# A minibinder for dihydroneopterin aldolase

The target is dihydroneopterin aldolase from Naegleria.

Target sequence: MPPYSLHDNQVSTSSSSERRNIASIGVLEHRVNCIIGVNPEERVNTQDILIDIEVQYDISQAAASDNVVDTFSYVDLRDLATELATTRKYQLLETFCVEFIDRVEKDYISKGVLSCFIQIKKPEVMKTTKYPYVALKRNFVQF

Starting binder: SRKFTFTDDQFIAVFREALATSDSSDLKSVADRLKELLNKEYPGGDVTYGKLPDGPRFAFTDKDINIALFQLKNDGEIKVALRN

Here is the predicted structure of the unmutated complex.
Amino acid sequence: MPPYSLHDNQVSTSSSSERRNIASIGVLEHRVNCIIGVNPEERVNTQDILIDIEVQYDISQAAASDNVVDTFSYVDLRDLATELATTRKYQLLETFCVEFIDRVEKDYISKGVLSCFIQIKKPEVMKTTKYPYVALKRNFVQF
Amino acid sequence: SRKFTFTDDQFIAVFREALATSDSSDLKSVADRLKELLNKEYPGGDVTYGKLPDGPRFAFTDKDINIALFQLKNDGEIKVALRN
Repeated sequence: MPPYSLHDNQVSTSSSSERRNIASIGVLEHRVNCIIGVNPEERVNTQDILIDIEVQYDISQAAASDNVVDTFSYVDLRDLATELATTRKYQLLETFCVEFIDRVEKDYISKGVLSCFIQIKKPEVMKTTKYPYVALKRNFVQF
Repeated sequence: SRKFTFTDDQFIAVFREALATSDSSDLKSVADRLKELLNKEYPGGDVTYGKLPDGPRFAFTDKDINIALFQLKNDGEIKVALRN
């Protein structure tokens, strides 16, 4: 089910023969030490997680203006992930992913964010694999 | 599924009123007016806004959830999306 009901059943179609410059911005393997997981030892002992974040947006205005106010901030994305990881003590990685993307949607949908990807890796929990992970990507509503 | 007290047409009408009763050349003025009108039914909600290549966009949020998205396209068409 789509998360929004559009006026008049509009299905987004790219309108144009115009060139669009769709960029990705984000961070890879941002390391945060936090409480996360369902096991009793995870509820009382911190562990490192690695967080990958990517948003997509149309950079035409930022590229034309060369002005930092016209671009998205990967620092803000990093800081949001750190805030949630260190304050929420998530049991499930899935919950973290959903809440992170919900916050990105809240803060950036009016500014034209097109999509958000987050991946959470737990590098310390398995001997025989590099890391288990959960990833989520959401494509936001387009007019 | 979330219940709204406004219909689709009522959200469109509120956006038209915000545009008509604010300085429509000032996105902050439009956003503040839209927030004022929407807060009559959703007290405490907030409006964010942005300038986009295809026209200004506004988003109405309540407790960290976007519940309505409004855009005035460059050709004057009004678009609204409501969260299900």

All structures here come from models, and every effect on binding is predicted from them rather than measured.

## The binder's sheet and the target's S110 loop

The F58Y variant is predicted to lose much of its affinity. In the starting binder, our template, F58 lies on strand 2 and only grazes target S110. The variant has no reliable pose, and so slight a contact does not explain why an added hydroxyl costs so much.

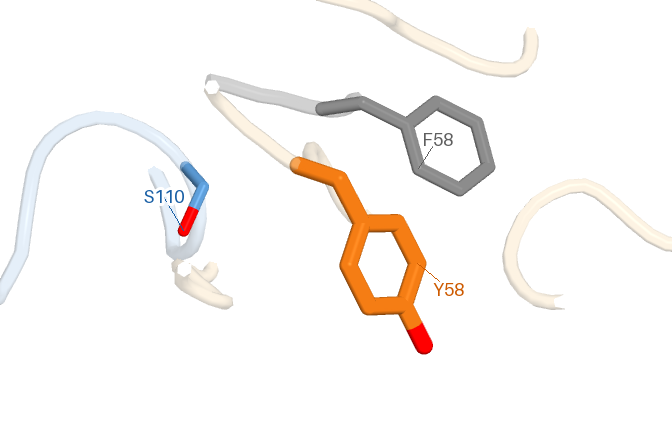
F58Y on the template's pose near target S110, with the old side chain gray, the new one orange and target residues blue. Throughout, dashed lines are the polar contacts of just the one model drawn; only those that persist from model to model count as bonds in the text.

For K51M/A81G/R83V, predicted binding deteriorates. Binder K51 hardly reaches target Q61, but on strand 4, A81 rests against target Y4 and F143, while R83 contacts Y4 and forms a salt bridge with target E105. No dependable pose emerges. Lost packing and lost charge are both plausible causes.

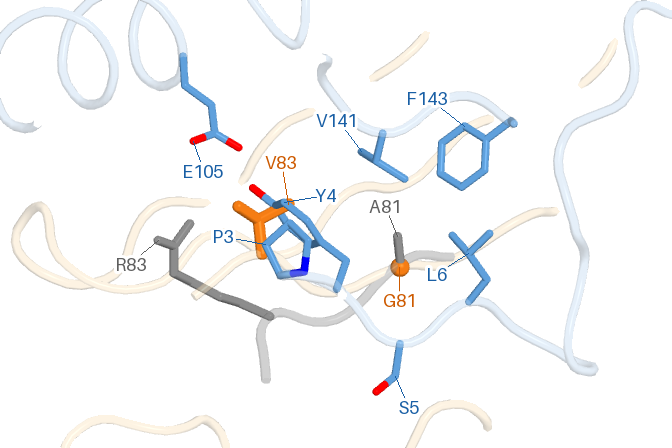
R83V and A81G on the template's pose, near target Y4, E105 and F143.

With G50Y, modelled binding falls far below the template's. Binder G50, on strand 1, makes a backbone-to-backbone hydrogen bond with target S110. The variant cannot be placed with confidence; perhaps such a close approach leaves no room for a ring.

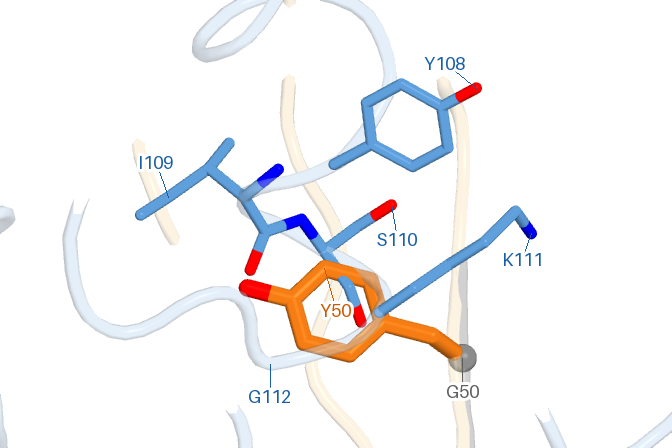
G50Y on the template's pose, beside target residues Y108 to G112.

Now take Y49T/R57M/R83I: it is expected to bind much worse, and its pose is uncertain. In the template, Y49 makes backbone hydrogen bonds with target S110 and K111, and R57 bonds to the backbone of target I109. Methionine cannot replace that arginine's hydrogen bond, nor isoleucine the salt bridge of binder R83, though neither loss is tested alone.

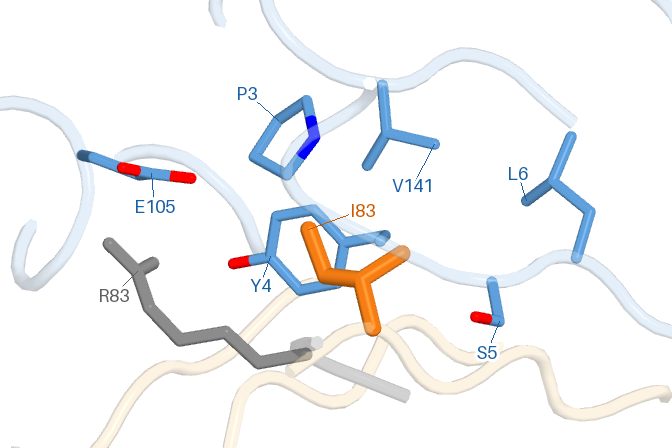
R83I on the template's pose, near target Y4, E105 and V141.

## Strands 2 to 4 and the target's helix and termini

Variant N66R/K79L/N84L shows a large predicted loss in affinity. Binder N66 hydrogen-bonds to the backbone of target E105, K79 lies against target F143, and N84 engages target P2 through S5, mostly by hydrogen bonds. Leucine could not supply N84's side-chain bonds, but without a credible pose the cause stays open.

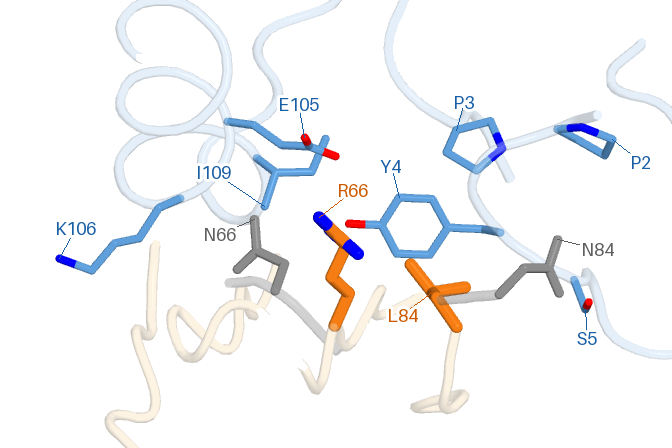
N84L and N66R on the template's pose, near target P2 to S5 and E105.

The F58L/A59S/D64S variant also loses heavily in computed affinity, with no settled pose. Binder F58 and A59 only skim the target around S110, while loop residue D64 leans on target K106. Losing an acid beside that lysine may hurt, or the strand 2 swaps may disturb the binder's fold.

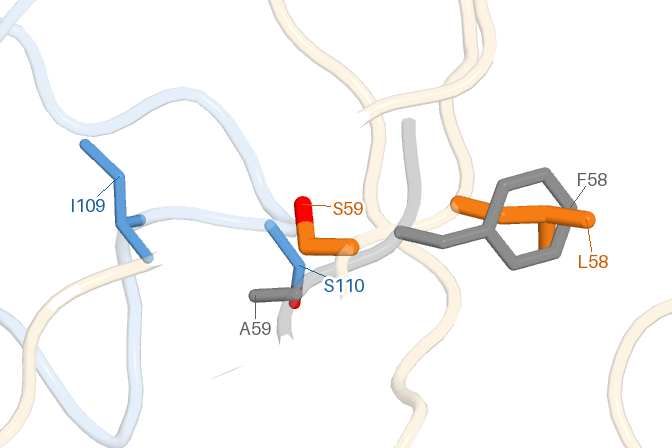
A59S and F58L on the template's pose, beside target I109 and S110.

For Y49F/L69R/V80Q, binding is predicted to deteriorate sharply. Binder Y49 and V80 contribute backbone hydrogen bonds, the latter with target H7. L69, on strand 3, nestles against target I109, V141 and F143. A charge should suit that hydrophobic patch poorly, although no trustworthy pose confirms this.

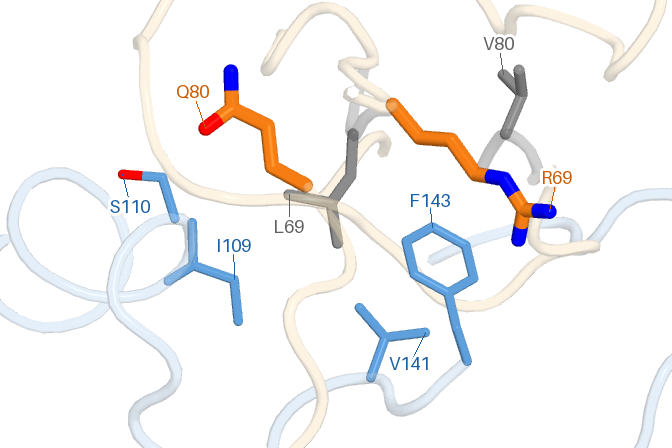
L69R and V80Q on the template's pose, near target I109, V141 and F143.

## The rim of the interface

With E77T, predicted binding improves over the template. On strand 4, binder E77 scarcely meets target Q10, whereas T77 both packs against it and hydrogen-bonds to it. Binder A81 also gains contact with target V141. Threonine favors strands, and its short polar side chain seems to fit here. This variant becomes the template.

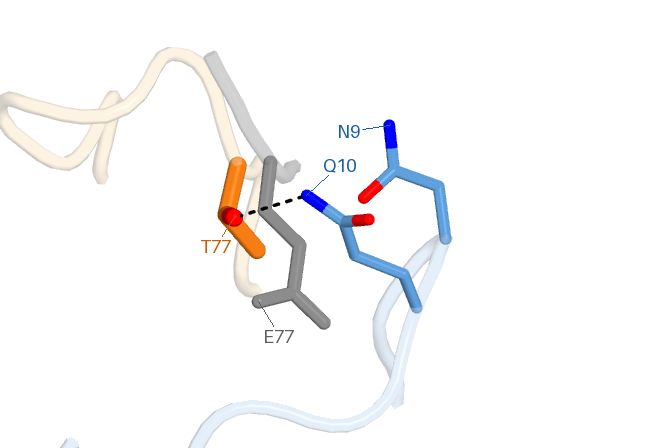
E77T beside target N9 and Q10.

Next comes K3R, which is expected to bind about the same. Neither side chain at this binder loop position keeps a steady hold on the target, and the charge is conserved. The template retains K3.

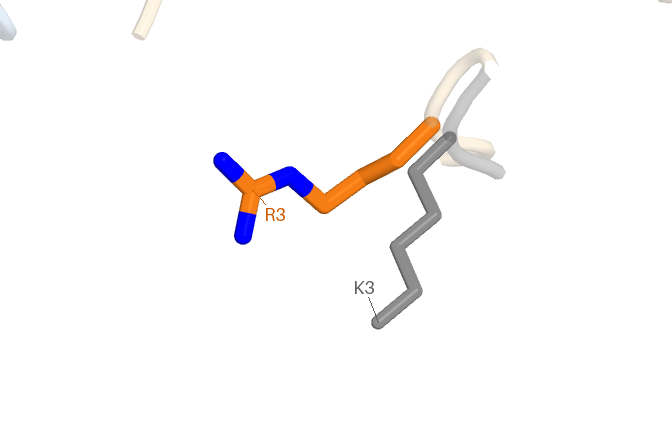
K3R, with no target residue close enough to be drawn.

Variant Y49H/K51R/I65N gives a large loss in modelled affinity. In the template, Y49 bonds to the target's S110 loop, K51 has no lasting contact, and I65 just brushes target D102 and K106. The variant's placement is unreliable, so the swaps cannot be judged separately.

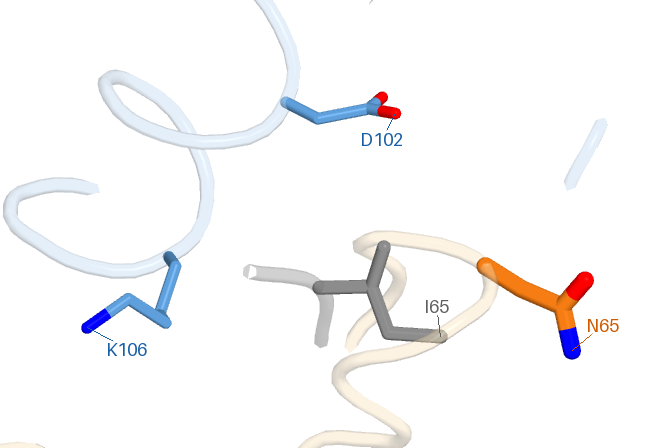
I65N on the template's pose, near target D102 and K106.

The L82R variant is predicted to lose affinity. On strand 4, R82 keeps the backbone hydrogen bond with target S5 but gives up leucine's packing on target H7. Binder D8 also loses its hydrogen bond to H7, and binder A81 and N84 lose contact with target V141 and P3, respectively. Arginine appears to loosen this edge in the template's pose.

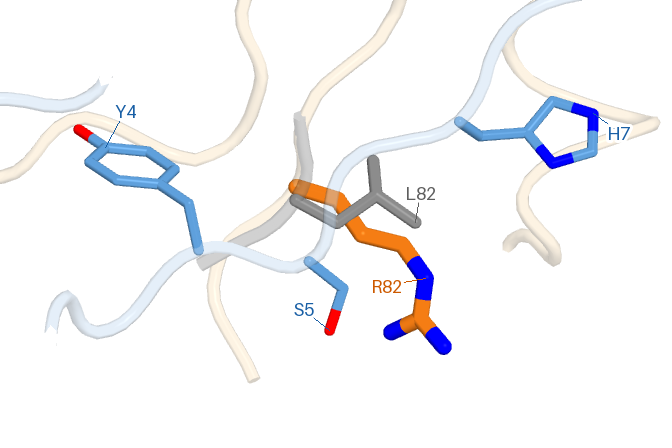
L82R beside target Y4, S5 and H7.

For P53L, computed binding deteriorates greatly, and no convincing pose is found. Binder P53 makes only glancing contact with target S60, which does not explain the result. Proline's rigidity may help shape the loop after strand 1.

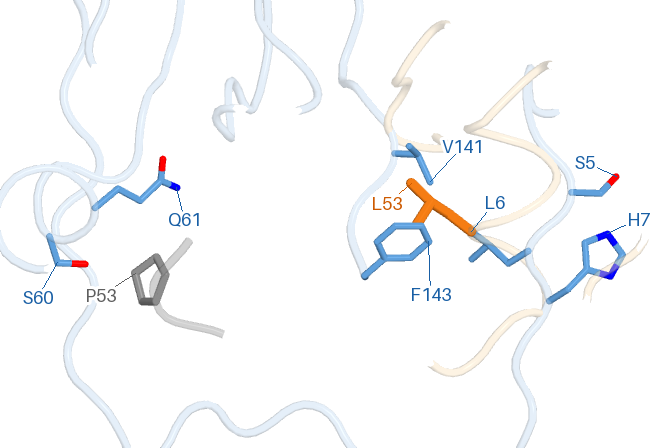
P53L on the template's pose, near target H7, S60, Q61 and F143.

With D8N/I65N/L82R, predicted binding improves over the template, and the pose shifts. Binder N65 now hydrogen-bonds to target D102. Binder N8, on helix 1, and R82 both let go of target H7, and R82 also loses its backbone bond to target S5. Elsewhere, binder T48 gains a bond to the backbone of target K106, R57 meets target F143, and I67 meets target E105. Binder G50 and R57 give up their hydrogen bonds to target S110 and I109.

L82R alone was unfavorable, so its companions evidently change the balance, though neither is isolated. All three swaps enter the template.

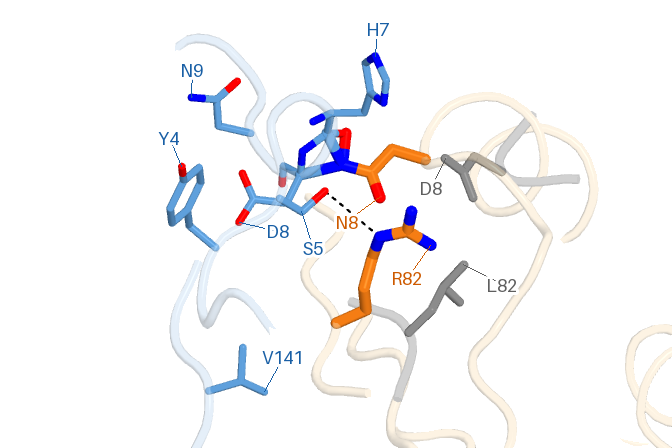
L82R and D8N, with target S5, H7 and V141 among the residues drawn.

## The target's hydrophobic patch and helix face

Consider Y49F/L69Q/I78K: it is expected to bind worse, with another shift in pose. Binder Q69 keeps leucine's contacts with target I109 and F143 and adds a hydrogen bond to the backbone of target V141. However, F49 loses the backbone bonds to target S110 and K111, and binder T48 and L52 disengage from target K106 and G112. Binder position 78 stays marginal near target Q10. One new bond apparently does not repay a loosened strand 1.

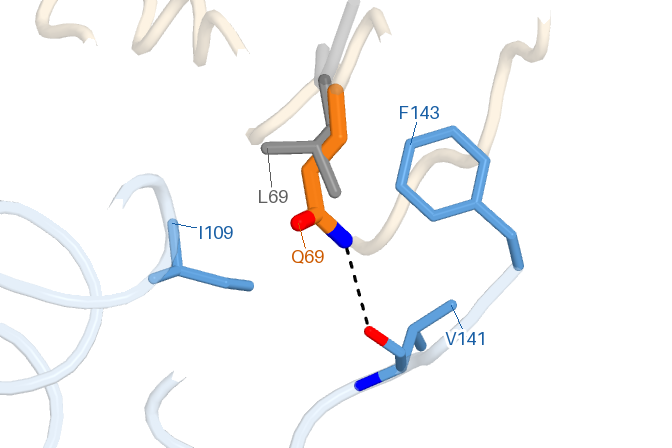
L69Q against target I109, V141 and F143.

Variant T48W/R57N/I67K brings a large predicted loss in affinity, with no well-defined pose. Binder T48 hydrogen-bonds to target K106 and S110, R57 lies across target S110 and F143, and I67 contacts target E105. Tryptophan may crowd the first site, and asparagine may be too short for the second.

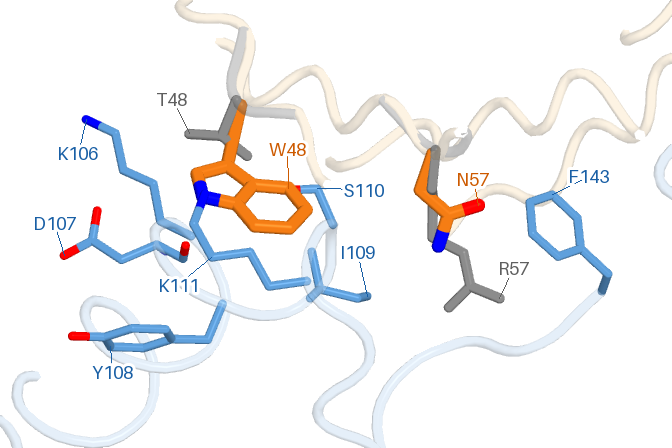
T48W and R57N on the template's pose, near target K106, S110 and F143.

The I67R/A81L/R83K variant loses much of its modelled affinity, and the pose shifts. Binder R67 and R82 both gain salt bridges to target E105. But K83 keeps none of R83's contacts, including its own bridge to E105, and L81 leaves target F143. Binder R57 also leaves F143, while T48 and T61 release target K106. New charge pairs seem unable to compensate for these losses.

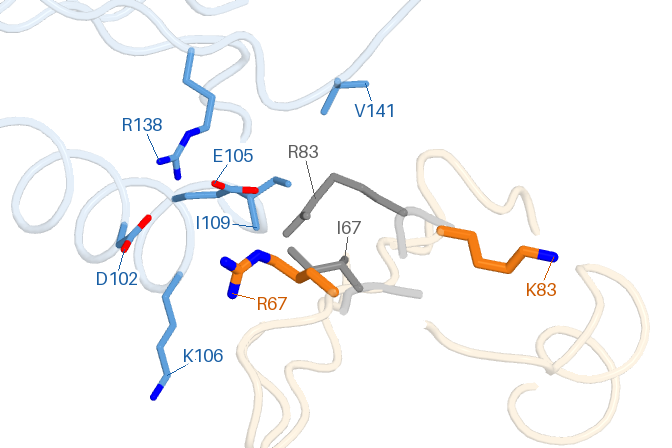
I67R and R83K near target E105, K106, R138 and V141.

## What the target asks of a binder

The best design carries D8N/I65N/E77T/L82R. Its interface is modelled with confidence, and it is predicted to bind far better than the starting binder.

Final binder: SRKFTFTNDQFIAVFREALATSDSSDLKSVADRLKELLNKEYPGGDVTYGKLPDGPRFAFTDKDNNIALFQLKNDGTIKVARRN

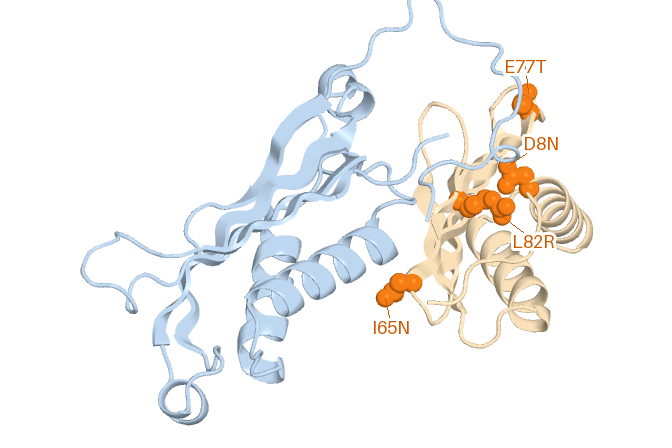
The whole final complex, with the target pale blue, the binder pale orange and the changed side chains as orange spheres.

The predictions favor covering target I109 and F143 with hydrophobic binder L69, with F143 further enclosed by small A81 and the long side chains of R57, Q71 and K79. At the target's loop, they favor a small hydrogen-bonding residue at binder position 48 and retention of Y49, whose backbone bonds reach target S110 and K111.

Along the target's helix, binder N65 offers a polar partner to D102, while binder T61 and I67 pack against K106 and E105. Binder R83 pairs with target E105, despite lying near the like charge of target R138. These preferences rest mostly on contacts and combined swaps. Threonine at binder position 77 is favored on its own, although its bond to target Q10 is not among the final pose's main contacts.

The predictions argue against tyrosine at binder positions 50 and 58, leucine at 53, L82R without its companions, and adding salt bridges at the expense of contacts with target F143 and K106.